The target is the UPF0102 protein Cphy_2398 from Lachnoclostridium phytofermentans: MNKKVEGLTKETEAANYLSEQGYQILARNYRCRLGEIDIVARENGYLVFVEVKYRTNVEKGFPEEAITIQKQRRITNTAKYYLLVNRLPESTPCRFDVVVMLKEEIRLIKNAFDAYGS

The starting antibody Fv, with heavy (HC) and light (LC) chains each numbered sequentially: VH: EVQLVQSGAEVKKPGSSVKVSCKASGGSFSEHYYSWVRQAPGQGLEWMGAILPLFGTTNYAQKFQGRVTITADESTSTAYMELSSLRSEDTAVYYCARRKFGKVHFDYWGQGTLVTVSS VL: NFMLTQPHSVSESPGKTVTISCTRSSGSIGSDFVQWYQQRPGSAPTTVIYEYNKRFSGVPDRFSGSIDSSSNSASLTISGLKTEDEADYYCQSVDDSSNQWIFGGGTKLTVL

Folding the sequences together gives this model.
């Protein structure tokens, strides 16, 4: 399975897992000139932007949960754009989550980072 | 360290306009919301509006729609609030305040700018 | 838009506990987060509580926030009152339907 097809499969698994955890999936693979967001969802009164990280080689262990500062900036700016084009109020409470996957094992880190610029 | 430094006090005549500046230091100017909140003497806080410099998008309080213009200059990391058609009841201290994306509280406040409108 | 109503003033002795209320006029208090700001005389406001009950950085844990759906209100509670707590306190929320930011009228806390 090439990496592009594998990545789409893993994002589908993450979306299904999030649905089981009570998330309402709103968008997948959201992209704009500012960056990209793997999953957009609603959960517990928040609009949630989710980054999916995965690894298929079990010998390497789980992917690093931390998101680089550069990636946090891109995700945050893409989230601002999502609100703008979907006509959501600036006051919308938002959260950034990470899903890390090793083969079929999944870890969910809620509120994994704050909006970039703090 | 984040700081919001505002322009100095002003005395204005009724019918004129005032433009107050708010210079941000300490990072990421274009990626935060800059809001304006005023406080008349002996009175409470009143929200006037906000700007996101990244997109230049504004949101104005209903009370001030048509009289307030909020702008930003990314090259100087400065937000501006202009209030036109001044009246004596516009005498107030005008604060700028910063807000992060996804939050609804202000995390940093400027020192305030007194604007006196005297007839 | 809804209104947020606070008592005009409260007073209490050092070491005691005070509670400042913030009552929402329409819609549920639980629909939109409530923040609390402290303003000492001659100074800009500073954030003490956000999202109902979260303390802002550097705020002592004797400051706490809560909501009560039956009275449709939020409360700021300050225990172990100190003279330095003497200030004006404002609650704030957002009317999400109109994207308007609403402040309460403010409460003057006197520590006697």

All structures here, and all judgments of whether a swap raises, lowers or preserves binding, are computed rather than measured.

## Trial 1

Q: HC Val104 and LC Val94 rest against target Ser91, LC Asp96 hydrogen-bonds to it, and HC His105 has no stable contact. Is combining HC V104G and H105K with LC V94I and D96S a gain, a loss or neutral?

A: A large predicted loss, so the starting design remains the incumbent. No reliable binding arrangement emerges, and no single swap can be blamed.

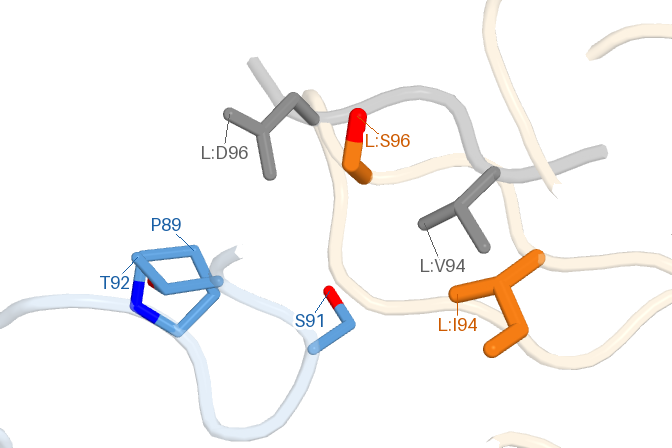
LC D96S and V94I, with old side chains gray, new ones orange, and target Pro89, Ser91 and Thr92 blue. Each close-up shows one of several predicted models, with close polar atoms joined by dashes; some don't hold up in repeat predictions, and the text doesn't count them.

## Trial 2

Q: HC Glu31 forms a salt bridge with target Arg73, touches Tyr116, and hydrogen-bonds to Asn77 and, through its backbone, Lys80. Does HC E31Q weaken or strengthen binding?

A: It strengthens predicted binding and joins the incumbent. Glutamine gives up target Arg73 but adds a hydrogen bond to Lys80, while LC Asn99 gains one to target Glu90. A neutral amide may suit this spot better than a charge.

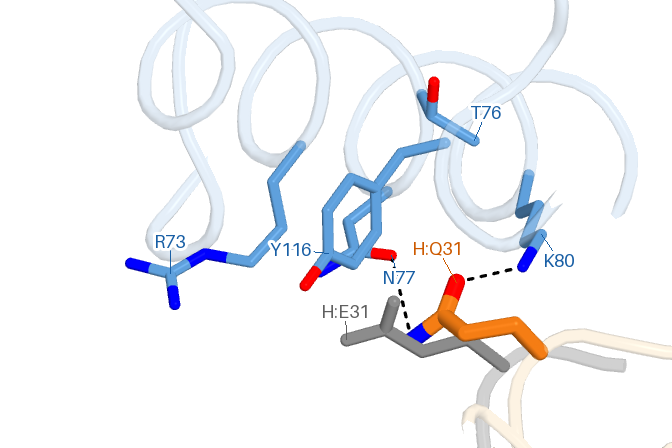
HC E31Q with target Arg73, Asn77, Lys80 and Tyr116.

## Trial 3

Q: HC Val104 only grazes target Ser91 and Pro93. Does HC V104L retain, exceed or fall short of the incumbent's binding?

A: It falls far short in the prediction, with no dependable placement on the target. Leucine may be too bulky, though valine's faint contacts do not explain so large a drop.

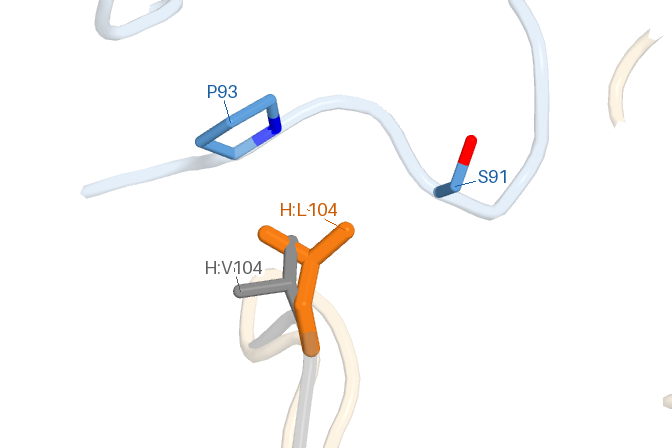
HC V104L with target Ser91 and Pro93.

## Trial 4

Q: HC Arg99 lies against target Glu90 and hydrogen-bonds to its backbone. Is HC R99H expected to improve, impair or maintain binding?

A: It is expected to impair binding severely, and the modelled complex is uncertain. Histidine, shorter and mostly uncharged, probably cannot replace arginine beside this acidic residue.

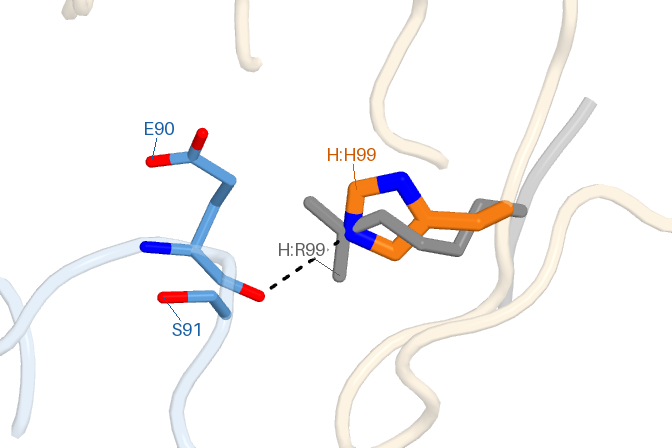
HC R99H with target Glu90 and Ser91.

## Trial 5

Q: HC Gln31 hydrogen-bonds to target Asn77 and Lys80 and touches Tyr116. Tighter or looser binding after HC Q31N?

A: Neither, really, as modelled, so glutamine stays. The shorter asparagine keeps only the backbone bond to target Lys80, but HC Ser28 gains a backbone bond with target Gly117, which may compensate.

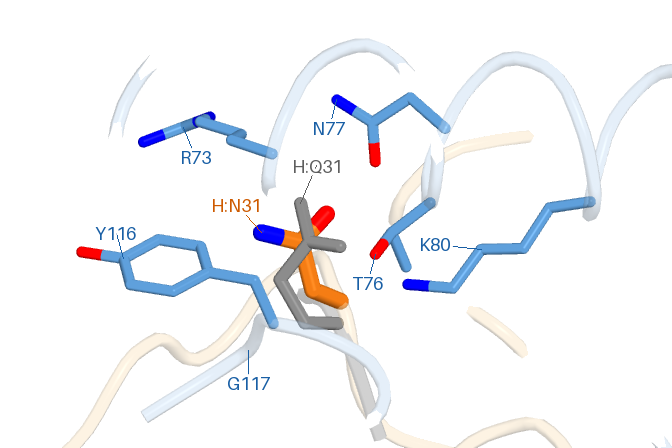
HC Q31N with target Asn77, Lys80, Tyr116 and Gly117.

## Trial 6

Q: HC Gln31 bonds to target Asn77 and Lys80, and HC Phe55 nestles against target Leu34, Lys80, Tyr81 and Leu84. HC Gly102 pairs backbones with target Cys94, while LC Asn99 contacts target Pro89 through Ser91. Is combining HC Q31E, F55W and G102S with LC N99A a gain, a loss or neutral?

A: A large computed loss, without a trustworthy structure. Restoring glutamate undoes an earlier gain, and tryptophan or serine could crowd the interface, but the effects cannot be separated.

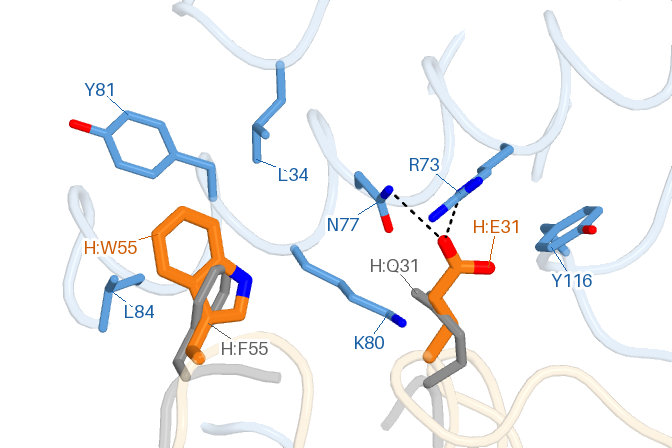
HC Q31E and F55W with target Leu34, Asn77, Lys80, Tyr81 and Leu84.

## Trial 7

Q: LC Glu51 touches and hydrogen-bonds to target Tyr46. Does LC E51Y weaken or strengthen binding?

A: It greatly weakens predicted binding, leaving the antibody's position unclear. The carboxylate probably accepts a bond from the target's hydroxyl in a geometry that a bulky ring cannot reproduce.

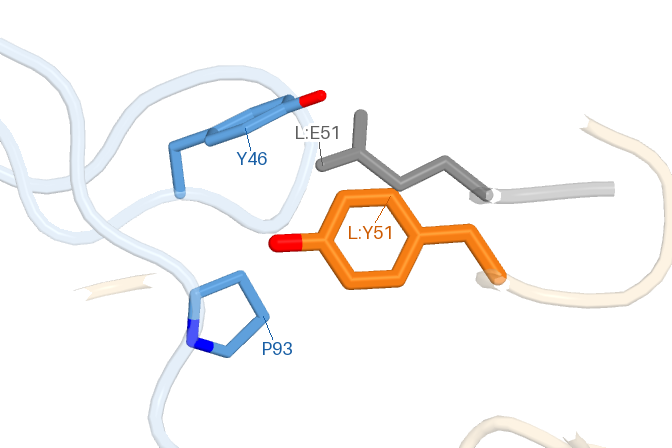
LC E51Y with target Tyr46 and Pro93.

## Trial 8

Q: HC Lys100 leans on target Ser118. Does HC K100Y retain, exceed or fall short of the incumbent's binding?

A: It is predicted to fall short, although tyrosine lies along target Asp114 through Ser118 and adds hydrogen bonds. HC Phe101 loses target Ala115, and LC Asn99 loses target Pro89 and Glu90. Those losses, or removing a positive charge near target Asp114, may outweigh the additions.

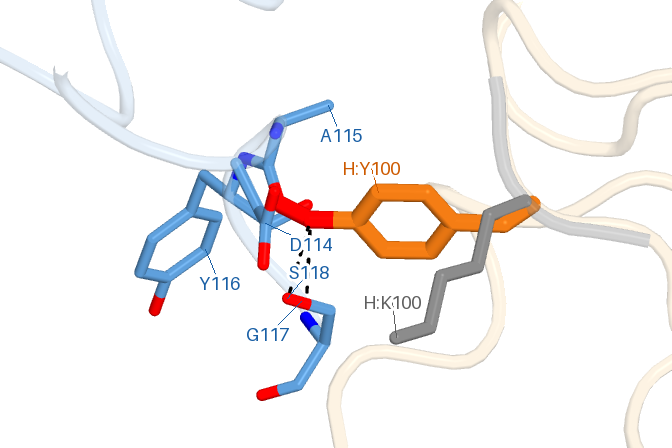
HC K100Y with target Asp114 through Ser118.

## Trial 9

Q: HC His32 bonds to the backbone of target Gly117, HC Asn59 bonds to target Glu90, and HC Val104 skims target Ser91 and Pro93. HC Phe101 sits among target Phe49, Ala79, Lys80, Leu83, Cys94, Phe96 and Ala115. Should HC H32T, N59Y, F101L and V104N together improve, impair or maintain binding?

A: They sharply impair computed binding and yield no convincing complex. Leucine may underfill the largely hydrophobic pocket, though any of the swaps could contribute.

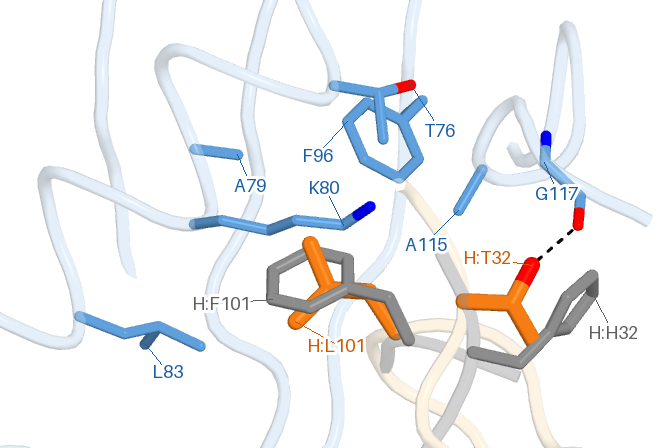
HC F101L and H32T with target Ala79, Leu83, Phe96 and Gly117.

## Trial 10

Q: LC Phe33 presses against target Tyr46 and Pro93. Tighter or looser binding after LC F33V?

A: Much looser, by prediction, with no settled binding position. Valine probably lacks the reach and flat face needed to meet those rings.

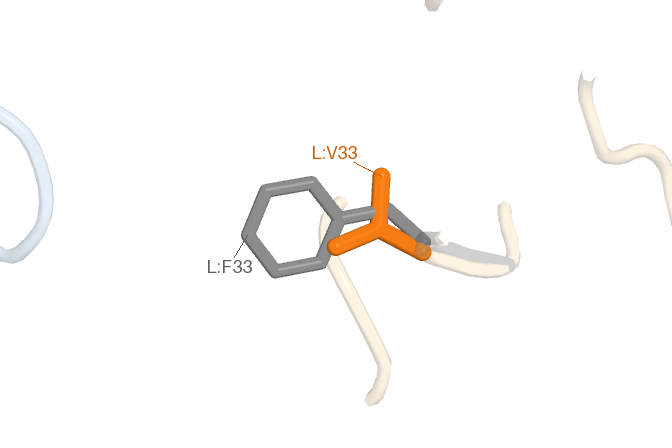
LC F33V, with the old binder overlaid on the new pose and no target residue within drawing range.

## Trial 11

Q: HC Asn59 touches and hydrogen-bonds to target Glu90. Is HC N59R a gain, a loss or neutral?

A: A large predicted loss, with no reliable contacts to inspect. Although the charges are complementary, arginine may be too long, especially with HC Arg99 already engaging that glutamate.

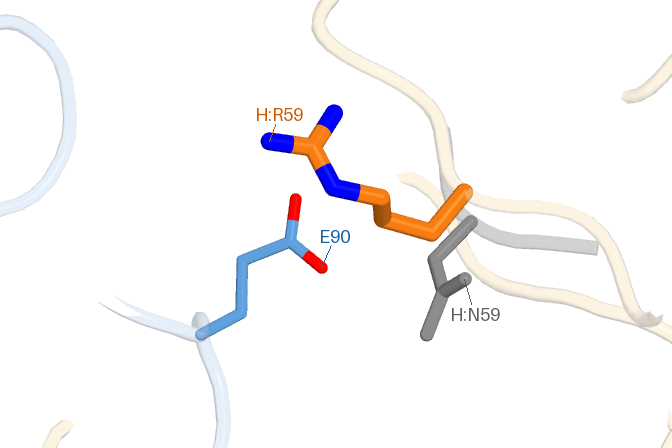
HC N59R with target Glu90.

## Trial 12

Q: HC Ser28 touches target Gly117. Does HC S28I weaken or strengthen binding?

A: It strengthens modelled binding and is carried forward. Isoleucine covers target Tyr116 and Gly117 and pairs backbones with the latter. HC Lys100 regains a salt bridge to target Asp114, while HC His32 loses its hydrogen bond. The larger nonpolar side chain may steady the target's tail.

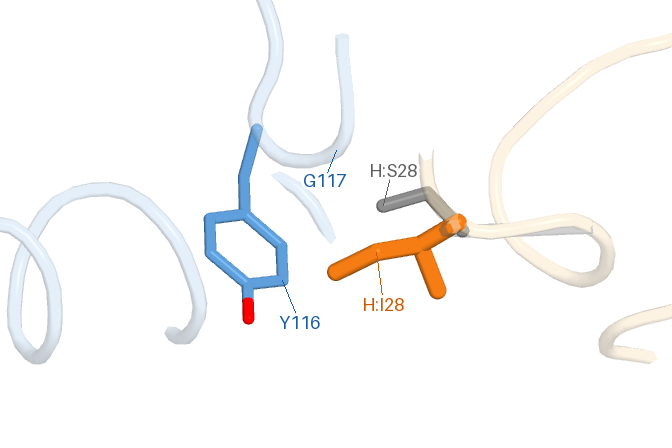
HC S28I with target Tyr116 and Gly117.

## Trial 13

Q: LC Val94 and Trp101 rest on target Ser91, LC Asp96 brushes target Pro89, and LC Asn53 makes no lasting contact. Does combining LC N53S, V94A, D96S and W101F retain, exceed or fall short of the incumbent's binding?

A: It exceeds it in the prediction and becomes the incumbent. LC Phe101 meets target Glu90 and Ser91, LC Ala94 and Ser96 make only glancing contact, and LC Ser53 has no steady partner. LC Asn99 trades its bond with target Ser91 for the Glu90 backbone. Smaller side chains may let this target loop settle better, but no swap earns individual credit.

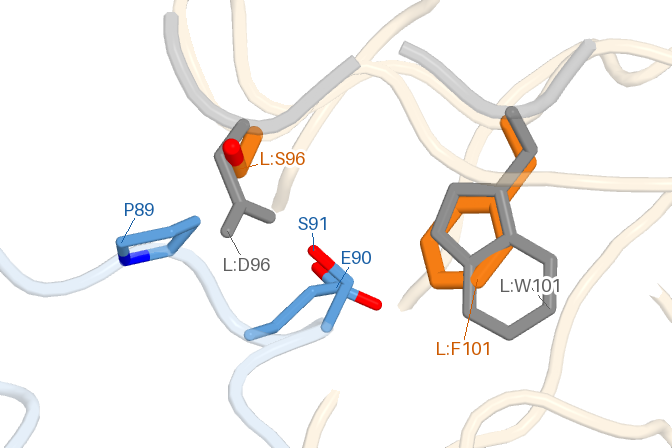
LC W101F and D96S with target Pro89, Glu90 and Ser91.

## Trial 14

Q: HC His32 touches target Gly117, and LC Ala94 grazes target Ser91. HC Tyr33 and Arg99 contact target Glu90, the arginine through a salt bridge and a hydrogen bond. Should HC H32Y, Y33P and R99N with LC A94T improve, impair or maintain binding?

A: They are predicted to impair it heavily, leaving the complex ill-defined. Losing arginine fits the result for HC R99H, but proline could also distort its loop, so the cause remains open.

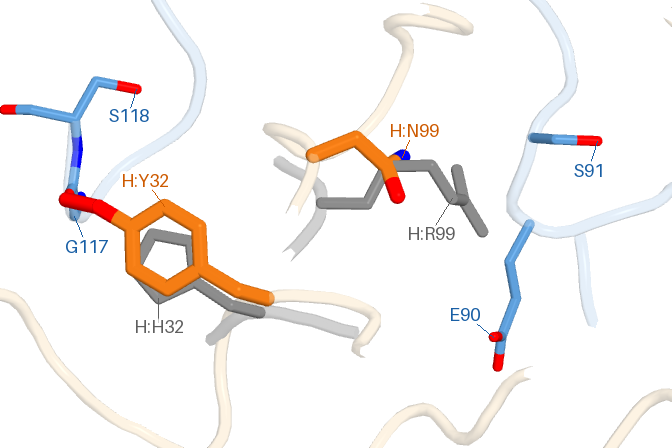
HC H32Y and R99N with target Glu90, Ser91, Gly117 and Ser118.

## Trial 15

Q: LC Ala94 scarcely reaches target Ser91. Tighter or looser binding after LC A94N?

A: Neither, by computation, so alanine stays. Asparagine meets target Ser91 more fully, and HC His32 regains its bond to target Gly117. The added contacts bring no clear benefit, perhaps because burying a polar amide has a cost.

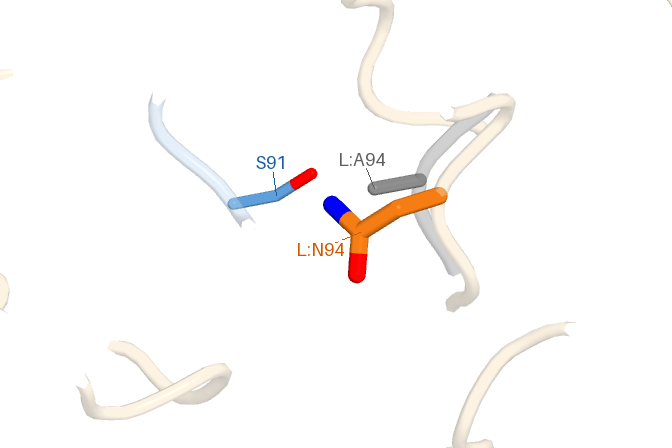
LC A94N with target Ser91.

## What the target wants

The best design carries HC S28I and E31Q with LC N53S, V94A, D96S and W101F, and is predicted to bind far better than the start: VH: EVQLVQSGAEVKKPGSSVKVSCKASGGIFSQHYYSWVRQAPGQGLEWMGAILPLFGTTNYAQKFQGRVTITADESTSTAYMELSSLRSEDTAVYYCARRKFGKVHFDYWGQGTLVTVSS VL: NFMLTQPHSVSESPGKTVTISCTRSSGSIGSDFVQWYQQRPGSAPTTVIYEYSKRFSGVPDRFSGSIDSSSNSASLTISGLKTEDEADYYCQSADSSSNQFIFGGGTKLTVL

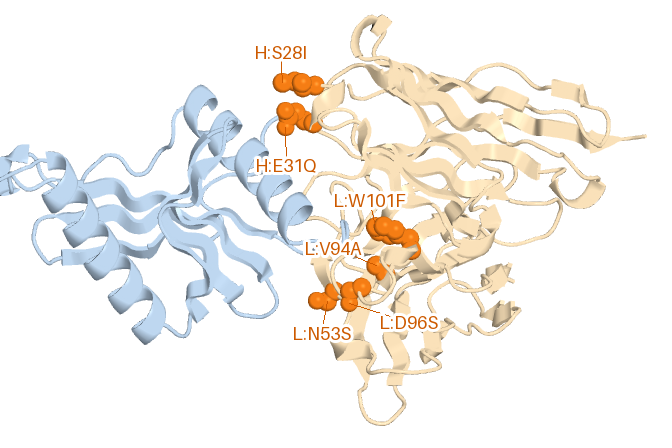
The final complex, with the target pale blue, the binder pale orange and the changed side chains as orange spheres.

The predictions favor an interface built on aromatic rings: HC Phe101 in the pocket by target Phe49 and Phe96, HC Phe55 against target Tyr81 and Leu84, and LC Phe33 against target Tyr46 and Pro93. Only the last is tested alone. Polar support comes from HC Arg99 and Asn59 at target Glu90, LC Glu51 at target Tyr46, and the HC Gly102 backbone at target Cys94.

They also favor nonpolar isoleucine at HC position 28, a neutral amide at HC 31, lysine over tyrosine at HC 100, and, as a group, smaller LC side chains around target Ser91. They disfavor shortening HC Arg99 or LC Phe33, and adding bulk at HC Asn59, HC Val104 or LC Glu51.